Engineer: The target is an SRPBCC family protein from Thermomonas, with this sequence: MANRNWVLAGMLVALPAIAEDVAFEGHTLEVDASREARPIMGMRGTRYSIPGSASQIVGRVQYCAAQQPAAITIESVDAEAGRLVAGSRAAYRQKGRRSVRARMTVETGEGNFLVVFTDLATASADTGGFAPLIQQDGAGWESALEAVIGIEQPLLDCMFR

The starting minibinder is: MTFEELLERLEQLPPDQSYYLEYYIRKFYRAARKAGRREERRRDWREARRLLEERFGPNEAFDRYFR

The two are predicted to dock like this:
């Protein structure tokens, strides 16, 4: 009995990734429902309407993100593409001290922008070691995502000042 | 900003300004969540949605906010 044989047969019939969209506090979560753990692959925000061209809006995002150096580290800005990429992080409490991190991508268009979080991971401050967020009861994904929304909120408050 | 303060500010917004609507939807949601009882939070949110939709029309962003 070789468990690798049925796994290899599964690899030969590669199924497409099945993304499930789940609403959460004004966001859309992308969950990989094809895996038993139901990892949360991303959290896409509301598309916000704001005056400006794509390049003007991304410049404002860059300014507002820079006001939060502890939570946001800008990694790249492409004004022509209307895109900013940053690392983001926050501390929060869930039965003790925890940290969450995420890759933050802001995509801008004419009169709008969209904030997307990917590579979501959480860690206990006491044990360390980041693990992916999973949509399972008791895994604490709601508190971790609330902390990510807490990174997003001051950015939005700056954008709409 | 409290829920009541947001209601007062909504009355002061120009009726023809459609920008920022999604930002205000979010602010109302976050304020309503601070109410004590679940029934009060749901009632405040439904009222905020009703007022915003009456003034500015429907917005798909409302559908992403839950309990």

Analyst: Nothing here is measured; every structure and every effect on binding is a model's prediction.

Engineer: Is predicted binding lower or higher after the binder mutations Y23H/R30S?

Analyst: Much lower. On binder helix 2, Tyr23 lies against the target's Tyr48, Leu156 and Phe160 and hydrogen-bonds to Asp157, while Arg30 forms salt bridges with the target's Glu25 and Glu146. The shorter replacements probably cannot reach as far, but the mutant has no reliable pose to show which loss matters.

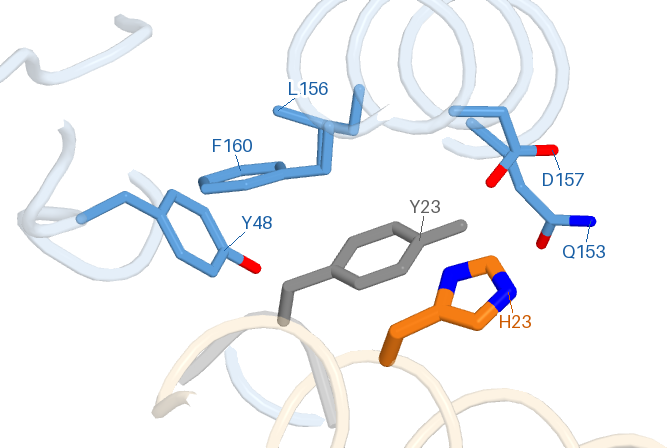
Y23H near target Tyr48, Leu156, Asp157 and Phe160, with the old side chain gray, the new one orange and target residues blue. In every panel, a dashed line is a polar contact in that particular model; only those that persist from model to model count as bonds in the text.

Engineer: Claim: Y19F/Y65T and the starting design are predicted to bind about equally. True or false?

Analyst: False; the mutant binds worse in the model. Phe19, on helix 2, keeps the target's Ser49 and Pro51 but loses Ile50. In the binder's terminal loop, Thr65 trades tyrosine's packing against target Glu25 and Gly26 for a backbone hydrogen bond to Gly26, while neighboring Arg64 loses its backbone bonds to both.

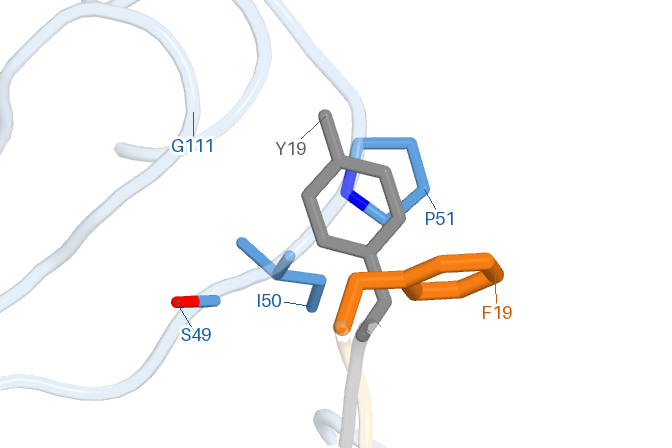
Y19F beside target Ser49, Ile50 and Pro51.

Engineer: Will R33K/D44L let the binder engage the target more strongly?

Analyst: Yes, more strongly by prediction, so this becomes the working design. Lys33, on helix 2, retains the positive charge and arginine's salt bridges to target Glu25 and Glu146. Position 44, on helix 3, makes no lasting target contact before or after. The contacts do not explain the gain.

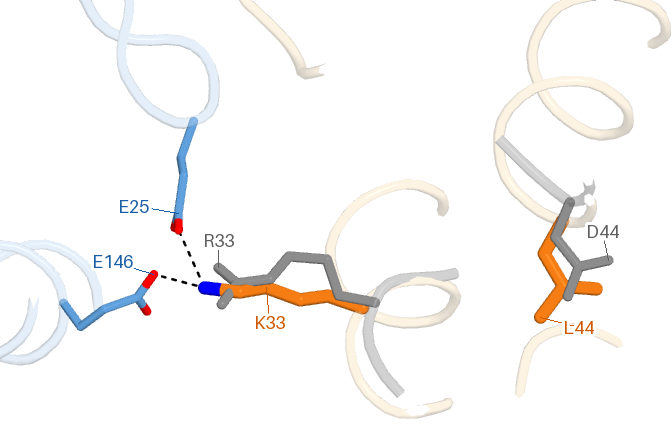
R33K and D44L, with target Glu25 and Glu146.

Engineer: Consider K34A/R67L. Does it raise, lower or preserve predicted binding?

Analyst: Raises it, and both mutations join the working design. Neither position 34 on helix 2 nor position 67 at the binder's end holds a target contact, with old or new residues. Any benefit from shedding these positive charges is presumably indirect.

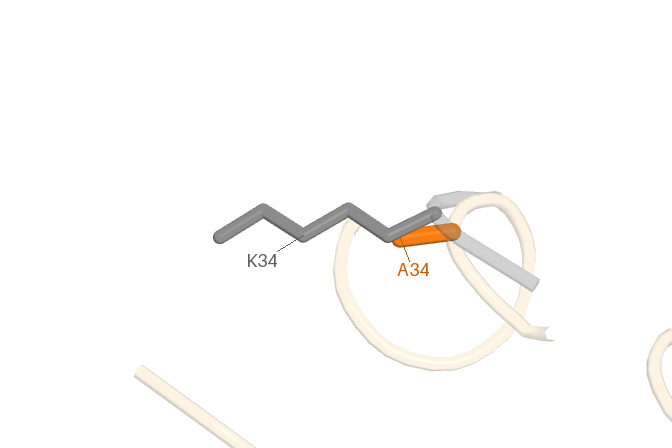
K34A, with no target residue near enough to draw.

Engineer: Is modelled binding lower or higher after R26E/Y65F?

Analyst: Neither; essentially the same, so the working design stays. Arg26, on helix 2, reaches Ile149, Glu152, Gln153 and Leu156 along a target helix. Glu26 keeps only Gln153, but the binder's Lys27 gains a hydrogen bond to that residue too, which may compensate. Phe65 packs much as tyrosine does.

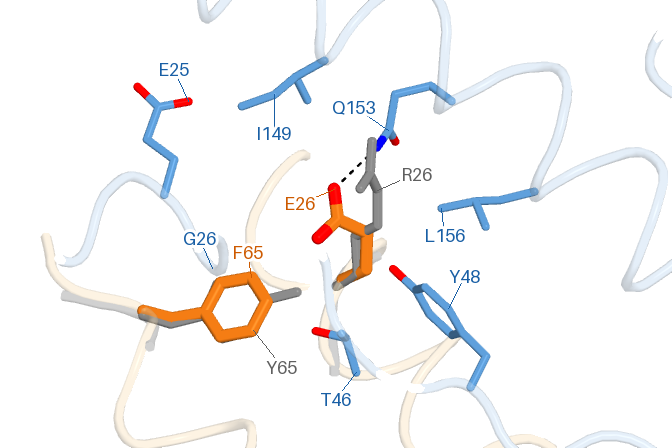
R26E and Y65F, with target Glu25, Gly26, Ile149, Gln153 and Leu156.

Engineer: Claim: E22Q/Y65R and the working design bind about equally in the model. True or false?

Analyst: False; predicted binding is far worse, with no dependable pose. Glu22, on helix 2, rests on Thr46 and Tyr48 of a target loop and hydrogen-bonds to Ser49. Glutamine removes its charge, while Arg65 replaces the ring lying on target Glu25 and Gly26. Either could be responsible.

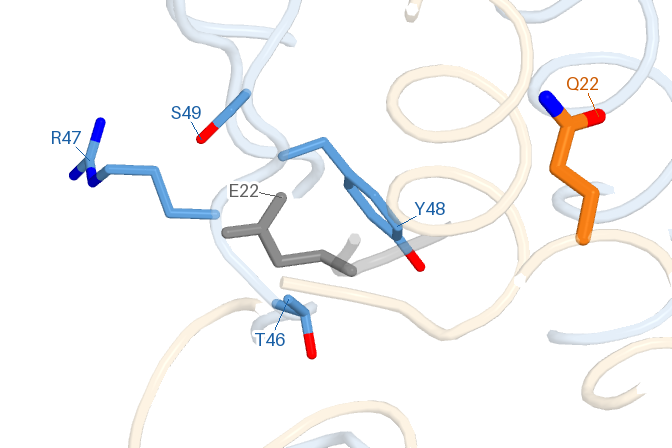
E22Q laid onto the earlier design's pose, beside target Thr46, Tyr48 and Ser49.

Engineer: Will K33I/Y65F strengthen predicted binding?

Analyst: No, it weakens it greatly. Ile33 gives up lysine's salt bridges to target Glu25 and Glu146 and finds no replacement. Phe65 keeps its packing and adds target Thr46. Since Y65F appeared in a neutral mutant, suspicion falls on putting a branched, nonpolar side chain beside those acids.

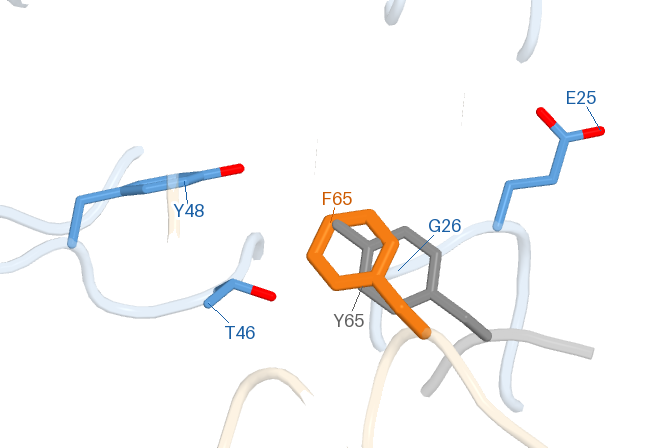
Y65F with target Glu25, Gly26 and Thr46.

Engineer: Consider Y20L/R26D. Does it raise, lower or preserve computed binding?

Analyst: Raises it, making this the working design. Leu20, on helix 2, takes over tyrosine's hydrophobic contact with target Phe160. Asp26 retains only the hydrogen bond to target Gln153, but the binder's Lys27 and Arg30 now meet Gln153 too. Arg30 also loses target Glu146 and gains a bond to Glu25's backbone. A shorter residue at 26 may make room for its neighbors, though the mutations are not separated.

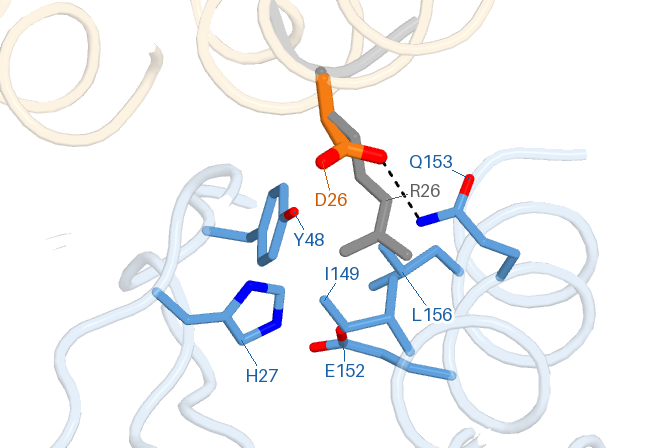
R26D facing target Ile149, Glu152, Gln153 and Leu156.

Engineer: Is predicted binding lower or higher after Y19D/Y23L?

Analyst: Lower. Asp19 only grazes target Ser49, where tyrosine covers Ser49 and Pro51. Leu23 reaches target Tyr48 and Phe160 but loses Leu156 and cannot hydrogen-bond to Asp157. Losing both rings probably leaves this patch poorly covered.

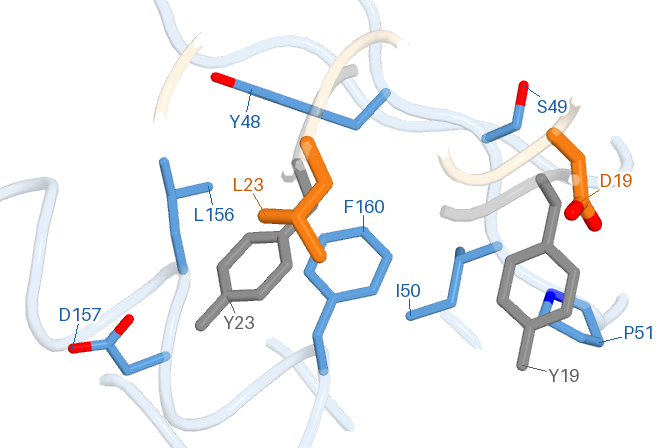
Y23L and Y19D, with target Tyr48, Ser49, Pro51, Asp157 and Phe160.

Engineer: Claim: L21A/D26V and the working design have about equal predicted binding. True or false?

Analyst: True, about equal, and neither is adopted. Position 21, on helix 2, has no persistent target contact either way. Val26 exchanges the hydrogen bond to target Gln153 for packing on Tyr48, suggesting that this position can use either polar or hydrophobic contact.

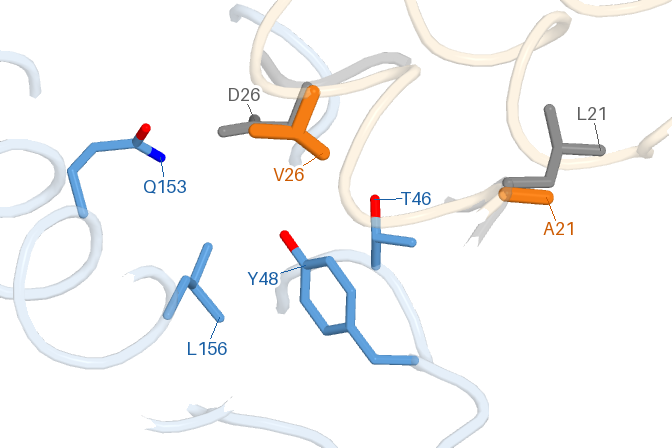
D26V and L21A, with target Tyr48 and Gln153.

Engineer: Will L6V/L20Y let the binder engage more strongly?

Analyst: No, about as strongly in the model, so the working design stands. Position 6, on helix 1, stays out of contact. The restored Tyr20 keeps target Phe160 and adds Pro51 and a backbone hydrogen bond to Ser49, without evident benefit. That hints that R26D drove the earlier gain, although L6V clouds the comparison.

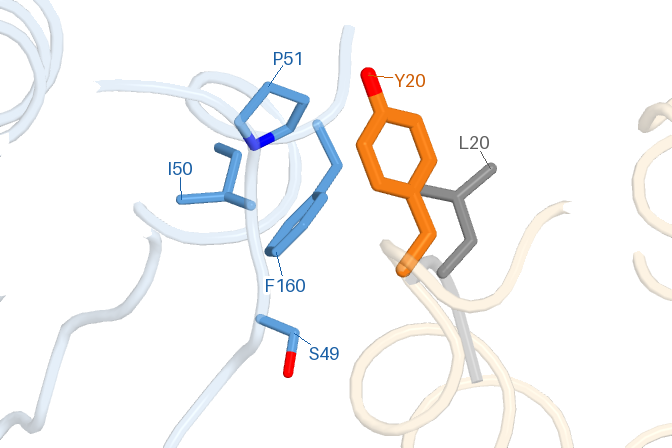
L20Y near target Ser49, Pro51 and Phe160.

Engineer: Consider L20R/K33E. Does it raise, lower or preserve predicted binding?

Analyst: Preserves it, and the working design is unchanged. Arg20 still lies against target Phe160 and adds a hydrogen bond to its backbone. Glu33 replaces salt bridges with a like charge near target Glu25 and Glu146, which should repel. Either Arg20 compensates or those bridges are dispensable, so lost charge alone may not explain the result with Ile33.

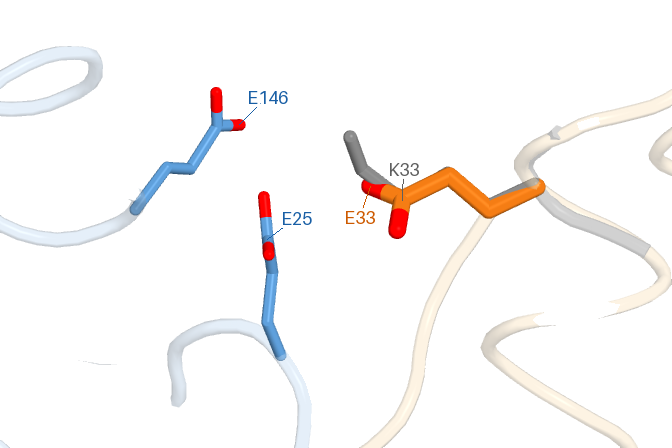
K33E near target Glu25 and Glu146.

Engineer: Is modelled binding lower or higher after Y23V/Y65F?

Analyst: Much lower. Val23 touches target Tyr48 and Phe160 but loses Leu156 and Asp157, and the binder's Lys27 lets go of Gln153. Phe65 retains its contacts with target Glu25 and Gly26, so the small valine is the likelier cause.

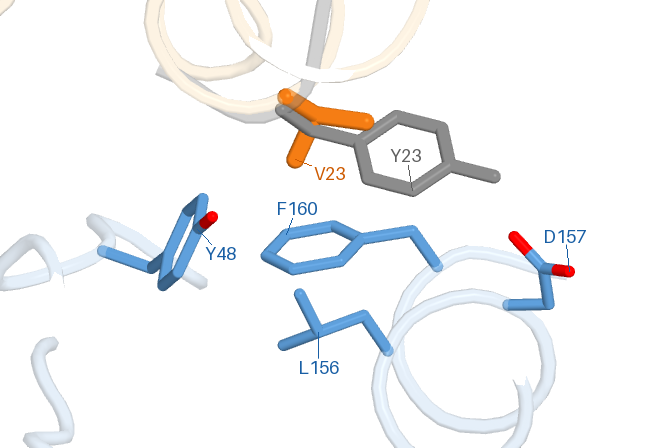
Y23V with target Tyr48, Leu156, Asp157 and Phe160.

Engineer: Claim: Y23F/R64E and the working design are predicted to bind about equally. True or false?

Analyst: False; the mutant is predicted to bind worse. Lacking the hydroxyl, Phe23 loses the bond to target Asp157, and of tyrosine's packing it keeps only Phe160. On helix 4, Glu64 retains target Gly26 but trades His27 and Thr46 for a hydrogen bond to Thr28. A ring alone may not suffice at 23, though Glu64 could contribute to the drop.

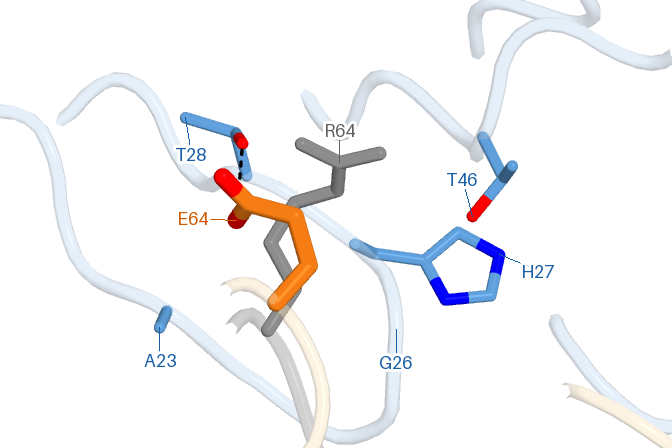
R64E beside target Gly26, His27, Thr28 and Thr46.

Engineer: Will Y23V/D26R improve predicted binding?

Analyst: No, it falls sharply, and the model cannot place the binder reliably. The mutations remove Tyr23, which holds the target's Leu156, Asp157 and Phe160, and Asp26, which bonds to Gln153. Arg26 was compatible with a pose in earlier designs, so valine is again the main suspect.

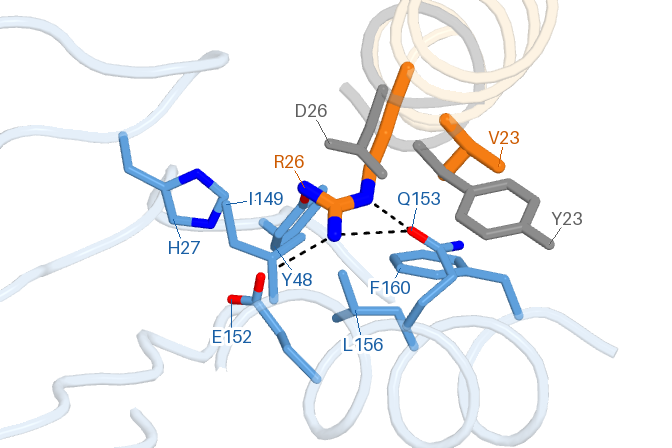
D26R and Y23V, with target Glu152, Gln153, Leu156 and Phe160.

Engineer: Consider E22Q/Y23N. Does it raise, lower or preserve computed binding?

Analyst: Lowers it greatly. Gln22 keeps target Thr46 but loses Tyr48, and Asn23 retains only Phe160. Asparagine can hydrogen-bond, yet seems too short to reach target Asp157. The binder's Asp26 and Lys27 also release Gln153, suggesting that helix 2 sits less snugly.

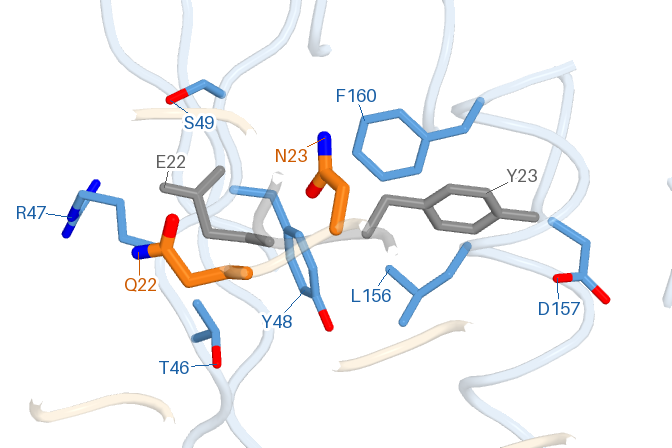
E22Q and Y23N, with target Thr46, Tyr48, Asp157 and Phe160.

Engineer: Is predicted binding lower or higher after E22F/R30H?

Analyst: Far lower, with no trustworthy pose. A bulky ring replaces Glu22 against target Thr46 and Tyr48. Histidine, shorter and mostly uncharged, replaces the arginine that grips target Glu25 and lies on Gln153. Their effects cannot be told apart.

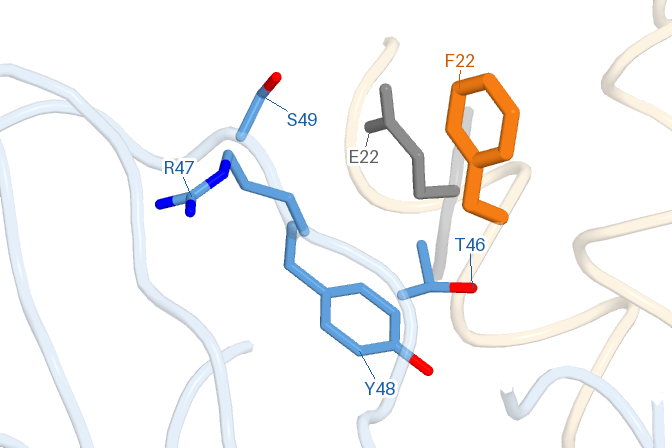
E22F laid onto the earlier design's pose, near target Thr46, Tyr48 and Ser49.

Engineer: Claim: R30I/Y65S and the working design bind about equally in the model. True or false?

Analyst: False; predicted binding is far worse. Ile30 still packs against target Gln153 but loses both the salt bridge and the hydrogen bond to Glu25. Ser65 merely brushes target Gly26, and its binder neighbors Arg64 and Phe66 lose contacts with Gly26, His27 and Ala23. Both mutations seem to loosen the hold around target Glu25.

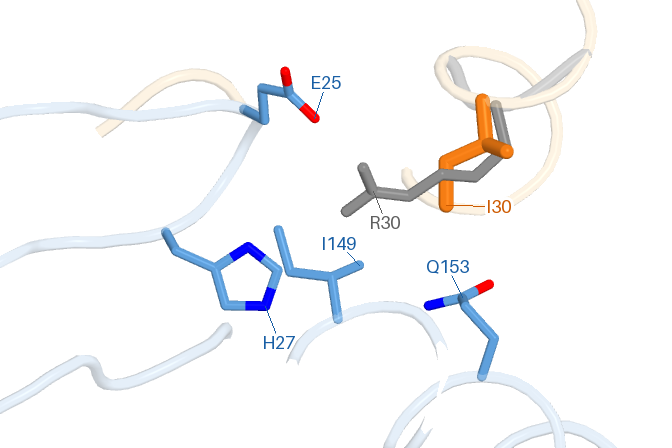
R30I near target Glu25, His27, Ile149 and Gln153.

Engineer: Which design is best overall, and what does this target want?

Analyst: The working design carrying Y20L/R26D/R33K/K34A/D44L/R67L, predicted to bind far better than the start: MTFEELLERLEQLPPDQSYLLEYYIDKFYRAAKAAGRREERRRLWREARRLLEERFGPNEAFDRYFL

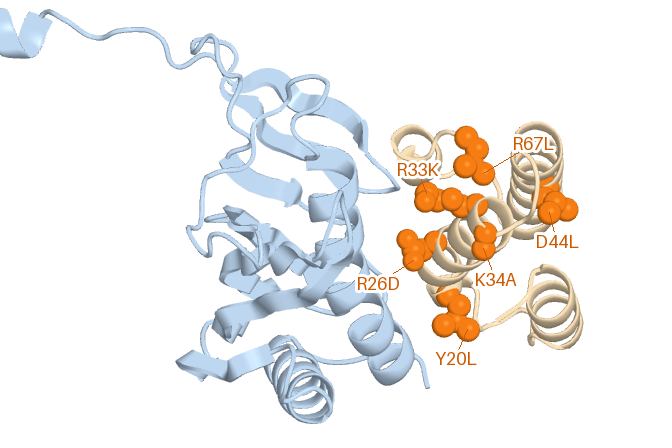
The whole final complex, with the target pale blue, the binder pale orange and side chains that differ from the start as orange spheres.

Analyst: Mutations came in pairs, so individual preferences are inferences. The predictions favor a helix carrying Tyr23, its ring against target Leu156 and Phe160 and its hydroxyl on Asp157. They also favor Glu22 against target Thr46 and Tyr48, and the long, positive Arg30 at target Glu25. Every mutant changing one of those three fares worse.

Around them, the model favors Tyr19 on target Ser49 and Pro51, Lys27 at target Gln153 and Asp157, and Arg64 with an aromatic residue at 65 over the target's Glu25 to His27 stretch. Binder position 20 accepts leucine, tyrosine or arginine against target Phe160. Position 26 does well with a short aspartate or valine, and position 33 with a long charged residue, apparently of either sign. The predictions argue against shrinking Tyr23 or removing its hydroxyl, replacing Glu22 or Arg30, putting isoleucine at 33, or losing the ring at 65.